Shaping a minibinder against the phosphatase KdsC

Our target was 3-deoxy-D-manno-octulosonate 8-phosphate phosphatase KdsC, from Ignavibacteriota: MEKLKSLDIKLVITDVDGVLTDGGLYYTNDGLIMKKFNVKDGMGARIIKNFGIKTAIISTDTSEVIRVRGEKMNIDYLFLGIWDKENKMKEICELENILPENVAFIGDDVNDIGIINEVGFSACPVDAVGEIKNRVDLVLQNKGGEGVFRELIDLILSAKK

We started from this 92-residue minibinder: MSLEELEEKAPVQVAIAKYLINKYAGGFPPYKFQPPKTRAEAEEALKKLEKIIEAVERILAEEELDEEDRANLEDALDFLRRLREALRRRGQ

Structure prediction before any mutation:
Amino acid sequence: MEKLKSLDIKLVITDVDGVLTDGGLYYTNDGLIMKKFNVKDGMGARIIKNFGIKTAIISTDTSEVIRVRGEKMNIDYLFLGIWDKENKMKEICELENILPENVAFIGDDVNDIGIINEVGFSACPVDAVGEIKNRVDLVLQNKGGEGVFRELIDLILSAKK
Amino acid sequence: MSLEELEEKAPVQVAIAKYLINKYAGGFPPYKFQPPKTRAEAEEALKKLEKIIEAVERILAEEELDEEDRANLEDALDFLRRLREALRRRGQ
Repeated sequence: MEKLKSLDIKLVITDVDGVLTDGGLYYTNDGLIMKKFNVKDGMGARIIKNFGIKTAIISTDTSEVIRVRGEKMNIDYLFLGIWDKENKMKEICELENILPENVAFIGDDVNDIGIINEVGFSACPVDAVGEIKNRVDLVLQNKGGEGVFRELIDLILSAKK
Repeated sequence: MSLEELEEKAPVQVAIAKYLINKYAGGFPPYKFQPPKTRAEAEEALKKLEKIIEAVERILAEEELDEEDRANLEDALDFLRRLREALRRRGQ
């Protein structure tokens, strides 16, 4: 919380599975058919825009349902099928004329270590893997899929006063 | 939740209410919550908060809301009601 108050966050980046969802995947013989999202995360993304802060989803997953959800949430940047998340974050920073220290990131698994090491502020859900919990600036109180993206947003906005 | 915590979170909850009131009612005058320092500021803050609460209550009762917007507006209403009570006690 003290670190967050000292930062000028201008971009919030989230993963999807294990953050916007509980990590559950619903499959049939024809592939992935559903993900469950939380309504509070959607409102978080909408209200933070009123404070001049952009939002992004960067996911390794290519499922169409993520694009549909990101559009419903009015996410500013939506990148699917991305494994090199730290490089994509830097590309967004160039587009927005900001620095990585202006970025907050929330993720839950080891494929997020690279971007966690590069951003100004990092967080994870309470049920993230232990290696991630040991590396982030803040372990949040909610589990993935339980409004944890909204929790981060509320903290960022409270810190800005 | 303490008054300090309520006041700290109030700008966020007012922003939610404002966004949804604008969406469903077509407009809302600019409003920025600031913790009141005087009795006159407290009375003015309560008047504005009452109007926001009334607008939210009307929207929840009368408008066809999508499911996400209804849930978020209900959460905002609960917070705003608690803030109103805390501000009323502070003015005593």

The site was mostly helical, with the target's hydrophobic V39, M43, I47, F51 and L157 among charged residues such as K40, R46, R69 and K72. The binder's first helix lay against M43, I47, F51 and L157, while acidic residues in and just before its third helix paired with the positive charges. Every structure here, and every gain, loss or tie, is a computed estimate rather than a measurement.

Round one tried P36→V in a binder loop, and the variant was predicted to bind less strongly. The proline had no stable hold on the target, and the variant could not be placed reliably, so contacts offered no explanation.

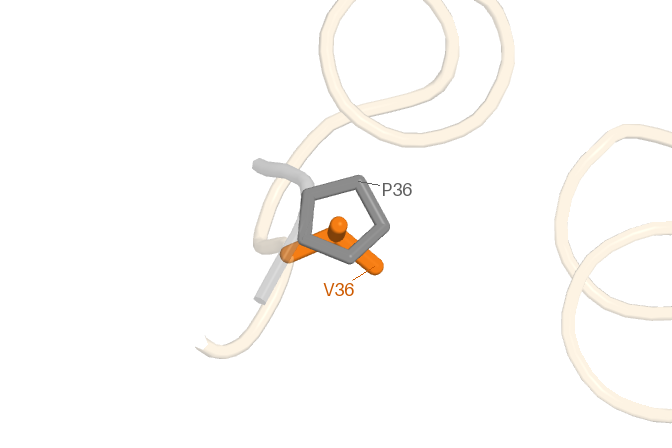
P36→V, with no target residue near enough to draw; in the close-ups, old side chains are gray, new ones orange and target residues blue. Only one of the repeated predictions is pictured each time, with dashes for its possible hydrogen bonds; the discussion ignores those that don't recur across predictions.

Round two, K37→H/R39→M, was expected to bind less avidly than the starting design. Neither original residue, in the loop and second helix respectively, engaged the target consistently. The binding mode became uncertain, for no evident reason.

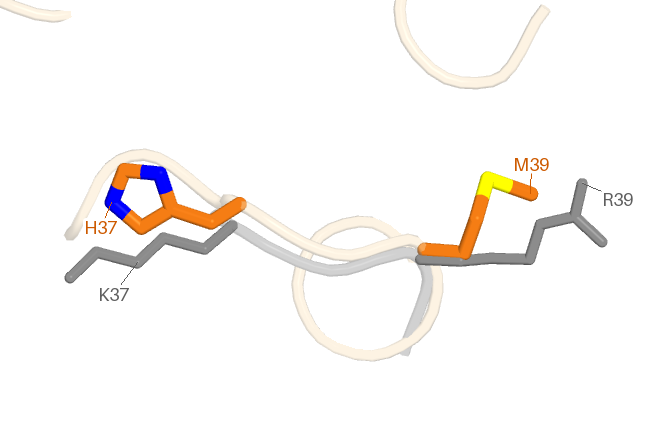
K37→H/R39→M laid onto the earlier pose, with no target residue in range.

Round three brought V12→I/L20→F/G27→K/K37→H, and this variant was the stronger predicted binder. In the first helix, V12 had rested on the target's L157, and the longer isoleucine also reached D154. F20 leaned on the target's M43 as leucine had, while positions 27 and 37 stayed out of contact. Fuller hydrophobic packing may have helped, though no single mutation could be credited. All four were carried forward.

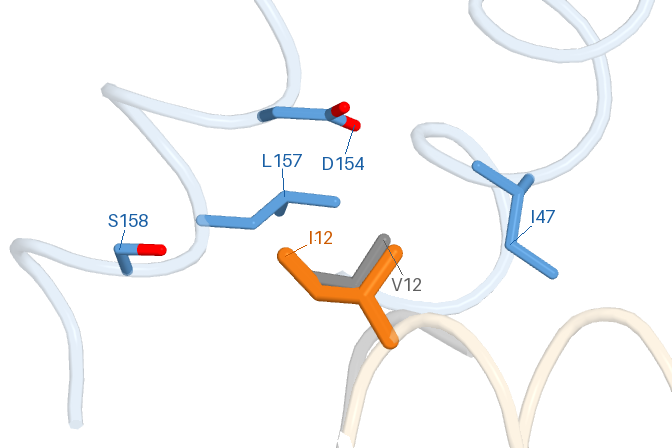
V12→I beside the target's I47, D154, L157 and S158.

In round four, I12→V/N72→R was modelled as binding far less strongly and had no dependable pose. The binder's N72, in the third helix, had hydrogen-bonded to the backbone of the target's V39 and nestled against V39 and M43. A long, positive arginine plausibly fitted badly in this basic neighborhood, but position 12 was shortened at the same time.

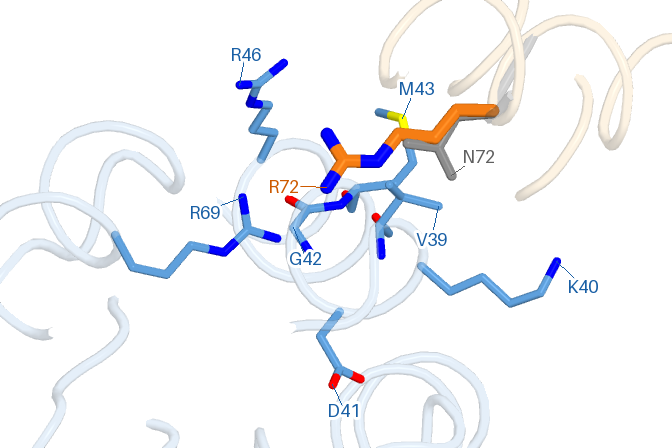
N72→R laid onto the earlier pose, near the target's V39, K40, M43, R46 and R69.

Round five, K18→V/P36→V, was expected to bind more avidly than the best design so far, and both mutations stayed. Neither position, in the first helix or the loop, held the target before or after, so the gain went unexplained. Notice that P36→V had lost when tried alone on the starting design.

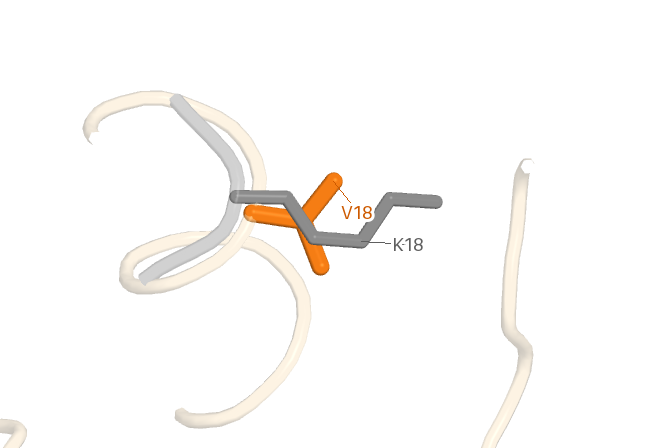
K18→V, with no target residue close by.

In round six, E74→R gave an equally good binder by prediction and was not kept. Neither side chain at this third-helix position engaged the target, which may be why reversing the charge mattered little.

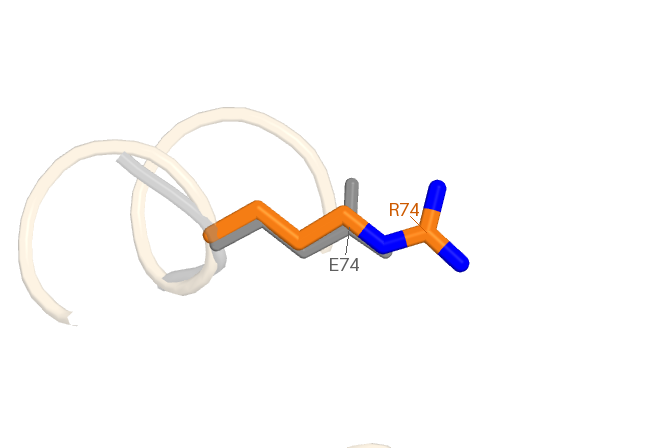
E74→R, with no target residue in range.

Round seven combined E8→P/Y19→R/K32→M/D69→E, and predicted binding fell sharply. No convincing complex emerged. The binder's Y19 had covered the target's M43, and its D69 had formed a salt bridge with R46; E8 and K32 only grazed S158 and K161. Proline could have disturbed the first helix, and arginine could have been repelled by R46, but these effects were not separated.

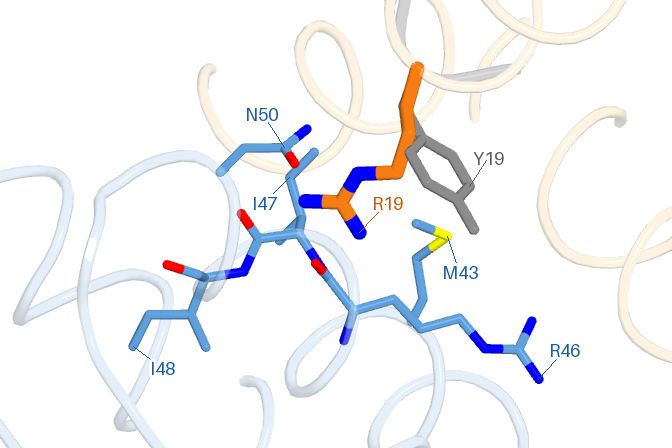
Y19→R laid onto the earlier pose, near the target's M43, R46, I47 and N50.

Round eight, Q13→K, was expected to bind less avidly than the best design so far. In the first helix, the neutral glutamine had just brushed the target's R150. Lysine put a positive charge beside that arginine, so repulsion was the likely cost.

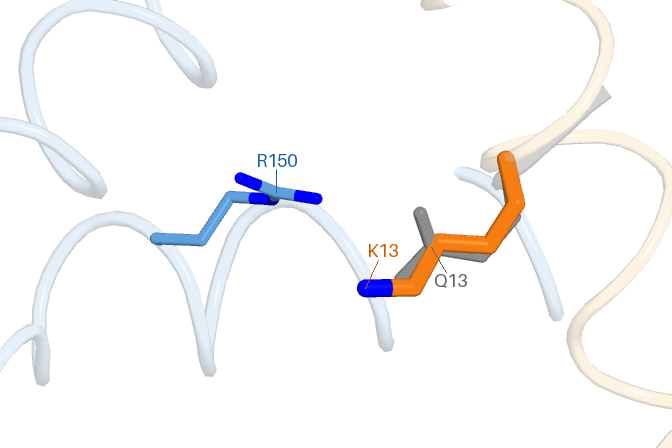
Q13→K next to the target's R150.

In round nine, I16→F gave a much weaker predicted binder. I16 sat mid-interface on the first helix, against the target's M43 and I47. The variant found no reliable fit, which suggested that a rigid ring was too bulky there.

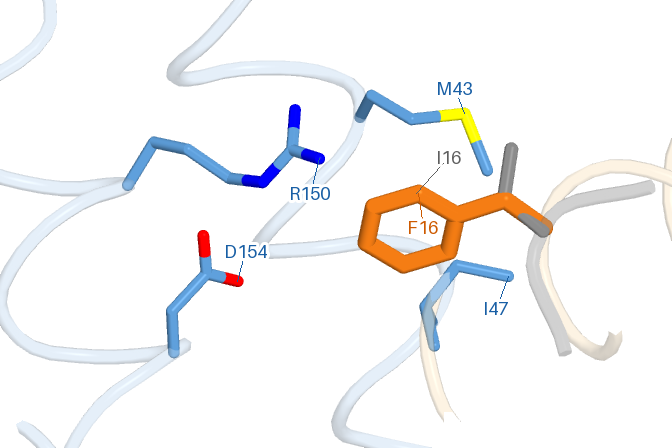
I16→F among the target's M43, I47, R150 and D154.

Round ten, E63→L, was predicted to bind more strongly and was adopted. This loop position made no lasting contact as either residue, and the binder's E68 even lost its salt bridge to the target's R46. The contacts did not account for the improvement.

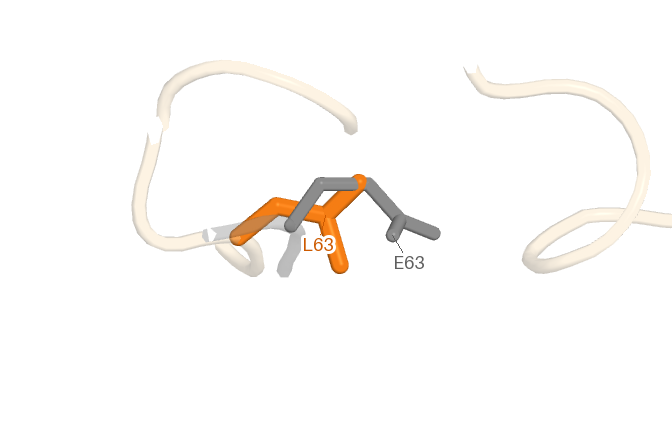
E63→L, with no target residue close by.

Round eleven, I16→Y, was expected to bind far less avidly than the best design so far. As with phenylalanine, replacing the isoleucine that fitted against the target's M43 and I47 left no trustworthy pose. Both results pointed to a space too tight for an aromatic ring.

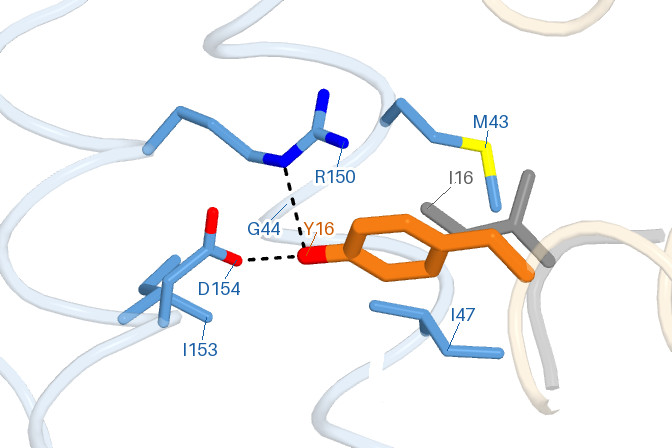
I16→Y among the target's M43, G44, I47, R150 and D154.

In round twelve, R39→M gave the stronger predicted binder and was carried forward. By now this second-helix arginine skimmed the target's F51, S158, K160 and K161. Methionine settled onto F51, L157 and K161, and the binder's V36 came to rest on F51 too. A flexible, nonpolar side chain presumably suited that patch better than a positive charge beside lysines. The same mutation had been part of a losing pair in round two, so context seemed to matter.

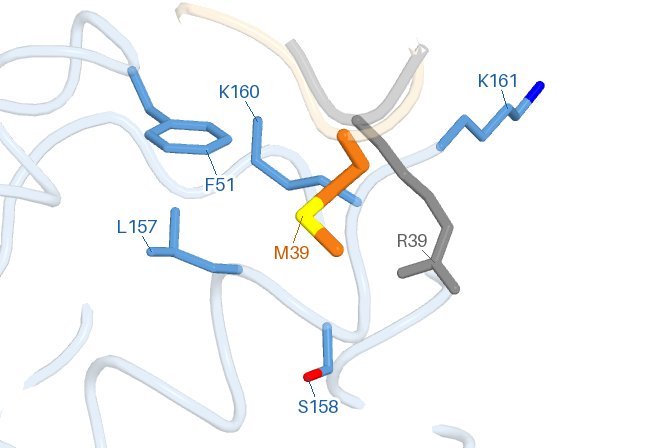
R39→M beside the target's F51, L157, S158, K160 and K161.

Round thirteen, A76→T, was computed to bind about as strongly and was set aside. Neither residue at this third-helix position held the target. The binder's V36 slipped off the target's F51 without apparent cost.

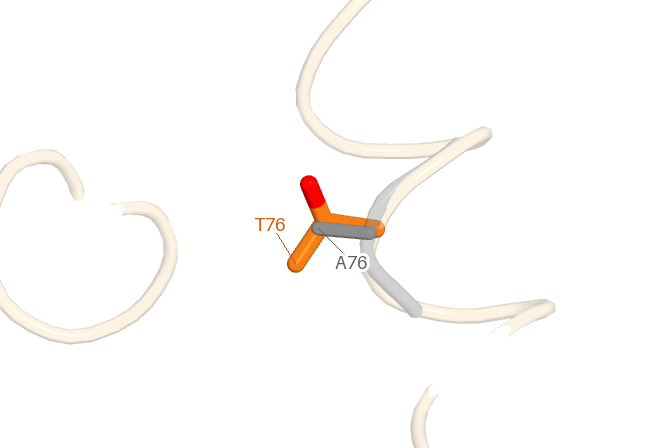
A76→T, with no target residue in range.

Round fourteen revisited E74→R, which was again expected to bind about as well as the best design so far. Position 74 still made no contact, and the binder's V36 again left the target's F51. We kept the glutamate.

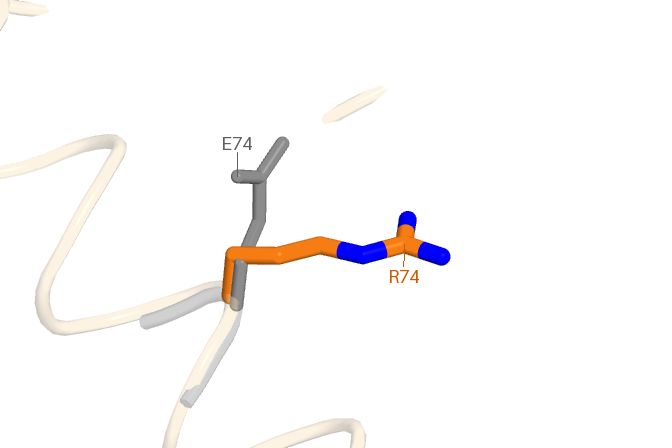
E74→R, with no target residue near enough to draw.

In round fifteen, Q34→K gave an equally good predicted binder and was not adopted. This loop position stayed clear of the target either way, and the binder's V36 once more lost touch with the target's F51.

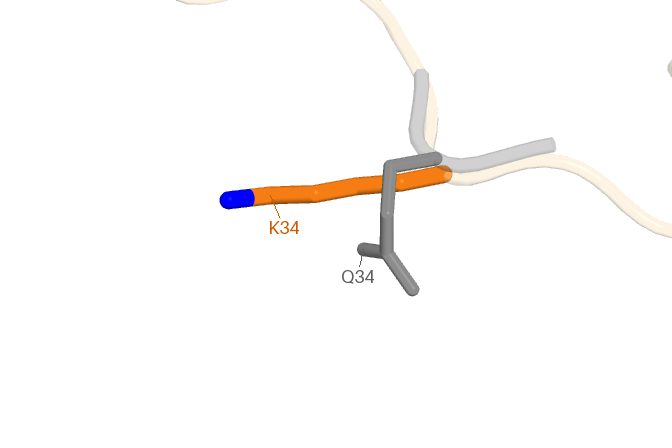
Q34→K, with no target residue close by.

Round sixteen, H37→W, was predicted to bind much less strongly. The loop histidine had lightly touched the target's N50 and F51, whereas tryptophan made no consistent contact. The binder's V36 also came off F51, but that had happened in the ties too. Perhaps the large ring rearranged the loop; the contacts alone did not explain so big a drop.

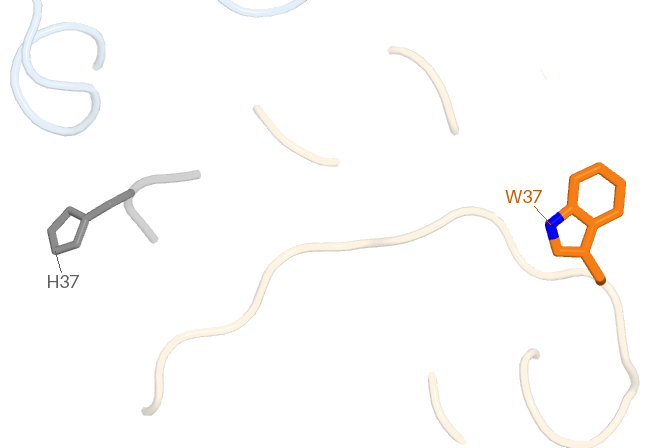
H37→W, with the old binder laid onto the new pose and no target residue in range.

Round seventeen, Y19→Q/E68→D, was expected to bind far less avidly than the best design so far. Y19 had lain against the target's M43 and R46, but glutamine only grazed these, I47 and N50. The binder's D68 retained the contact with the target's V39 and the salt bridge to its R69, and also met its K72. Elsewhere, the binder's N72 lost its backbone hydrogen bond and its V36 left F51. Losing the tyrosine's broad face was a plausible cause, though the shorter acid may have shifted the third helix.

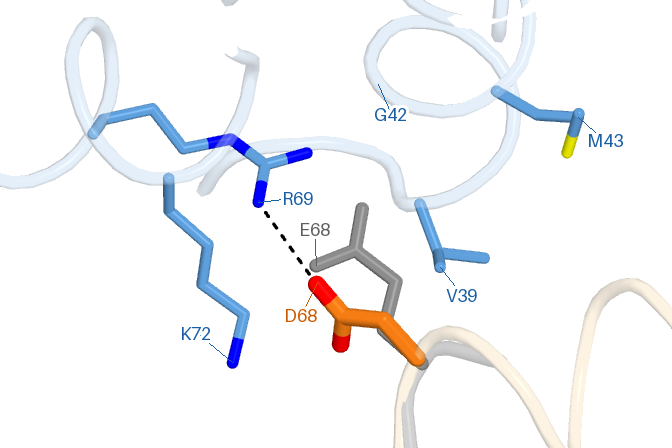
E68→D near the target's V39, G42, M43, R69 and K72.

In round eighteen, I12→V/T38→V/A71→S/N72→H gave a much weaker predicted binder, with no settled pose. The binder's T38 and A71 had only brushed the target's F51 and V39, respectively. As in round four, the variant gave up both the isoleucine against D154 and L157 and the hydrogen-bonding asparagine, so their contributions remained entangled.

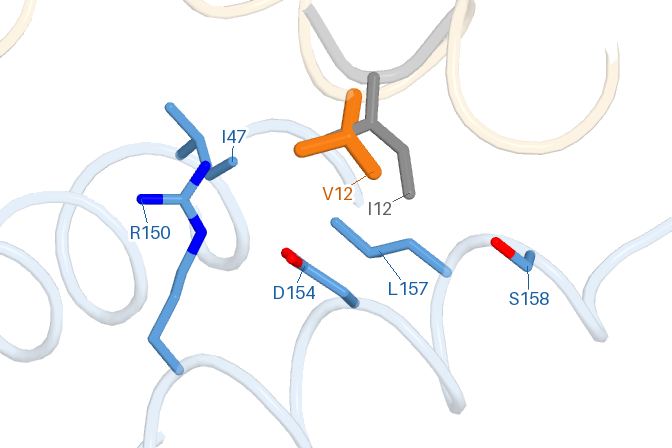
I12→V beside the target's I47, R150, D154, L157 and S158.

The best design overall came from round twelve and carried V12→I/K18→V/L20→F/G27→K/P36→V/K37→H/R39→M/E63→L. It was predicted to bind far better than the start, with a confidently modelled interface.

Here is its sequence: MSLEELEEKAPIQVAIAVYFINKYAGKFPPYKFQPVHTMAEAEEALKKLEKIIEAVERILAELELDEEDRANLEDALDFLRRLREALRRRGQ

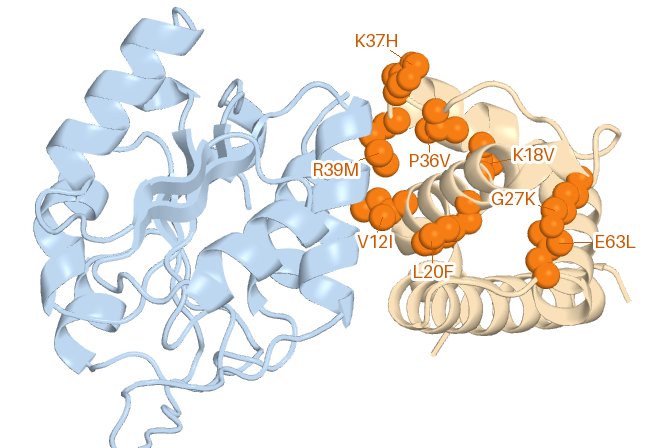
The final complex, with the target pale blue, the binder pale orange and side chains that differ from the start as orange spheres.

So what does this target want? The predictions favored a well-fitted hydrophobic face on the binder's first helix: I12 against the target's D154 and L157, A15 against I47 and F51, I16 against M43 and I47, and the aromatic Y19 and F20 over M43. They favored extending that face with a flexible, nonpolar M39 against F51, L157 and K161, while the neighboring contact from V36 looked dispensable. On the polar side, the best model paired the binder's acidic D66 and E68 with the target's K72 and R69, and used a small amide, the binder's N72, to reach the backbone of V39.

The predictions argued against aromatic rings at binder position 16, tryptophan at 37, and a positive charge at 13 beside the target's R150. They also disfavored every variant that replaced Y19, or I12 and N72 together, although those changes never came alone.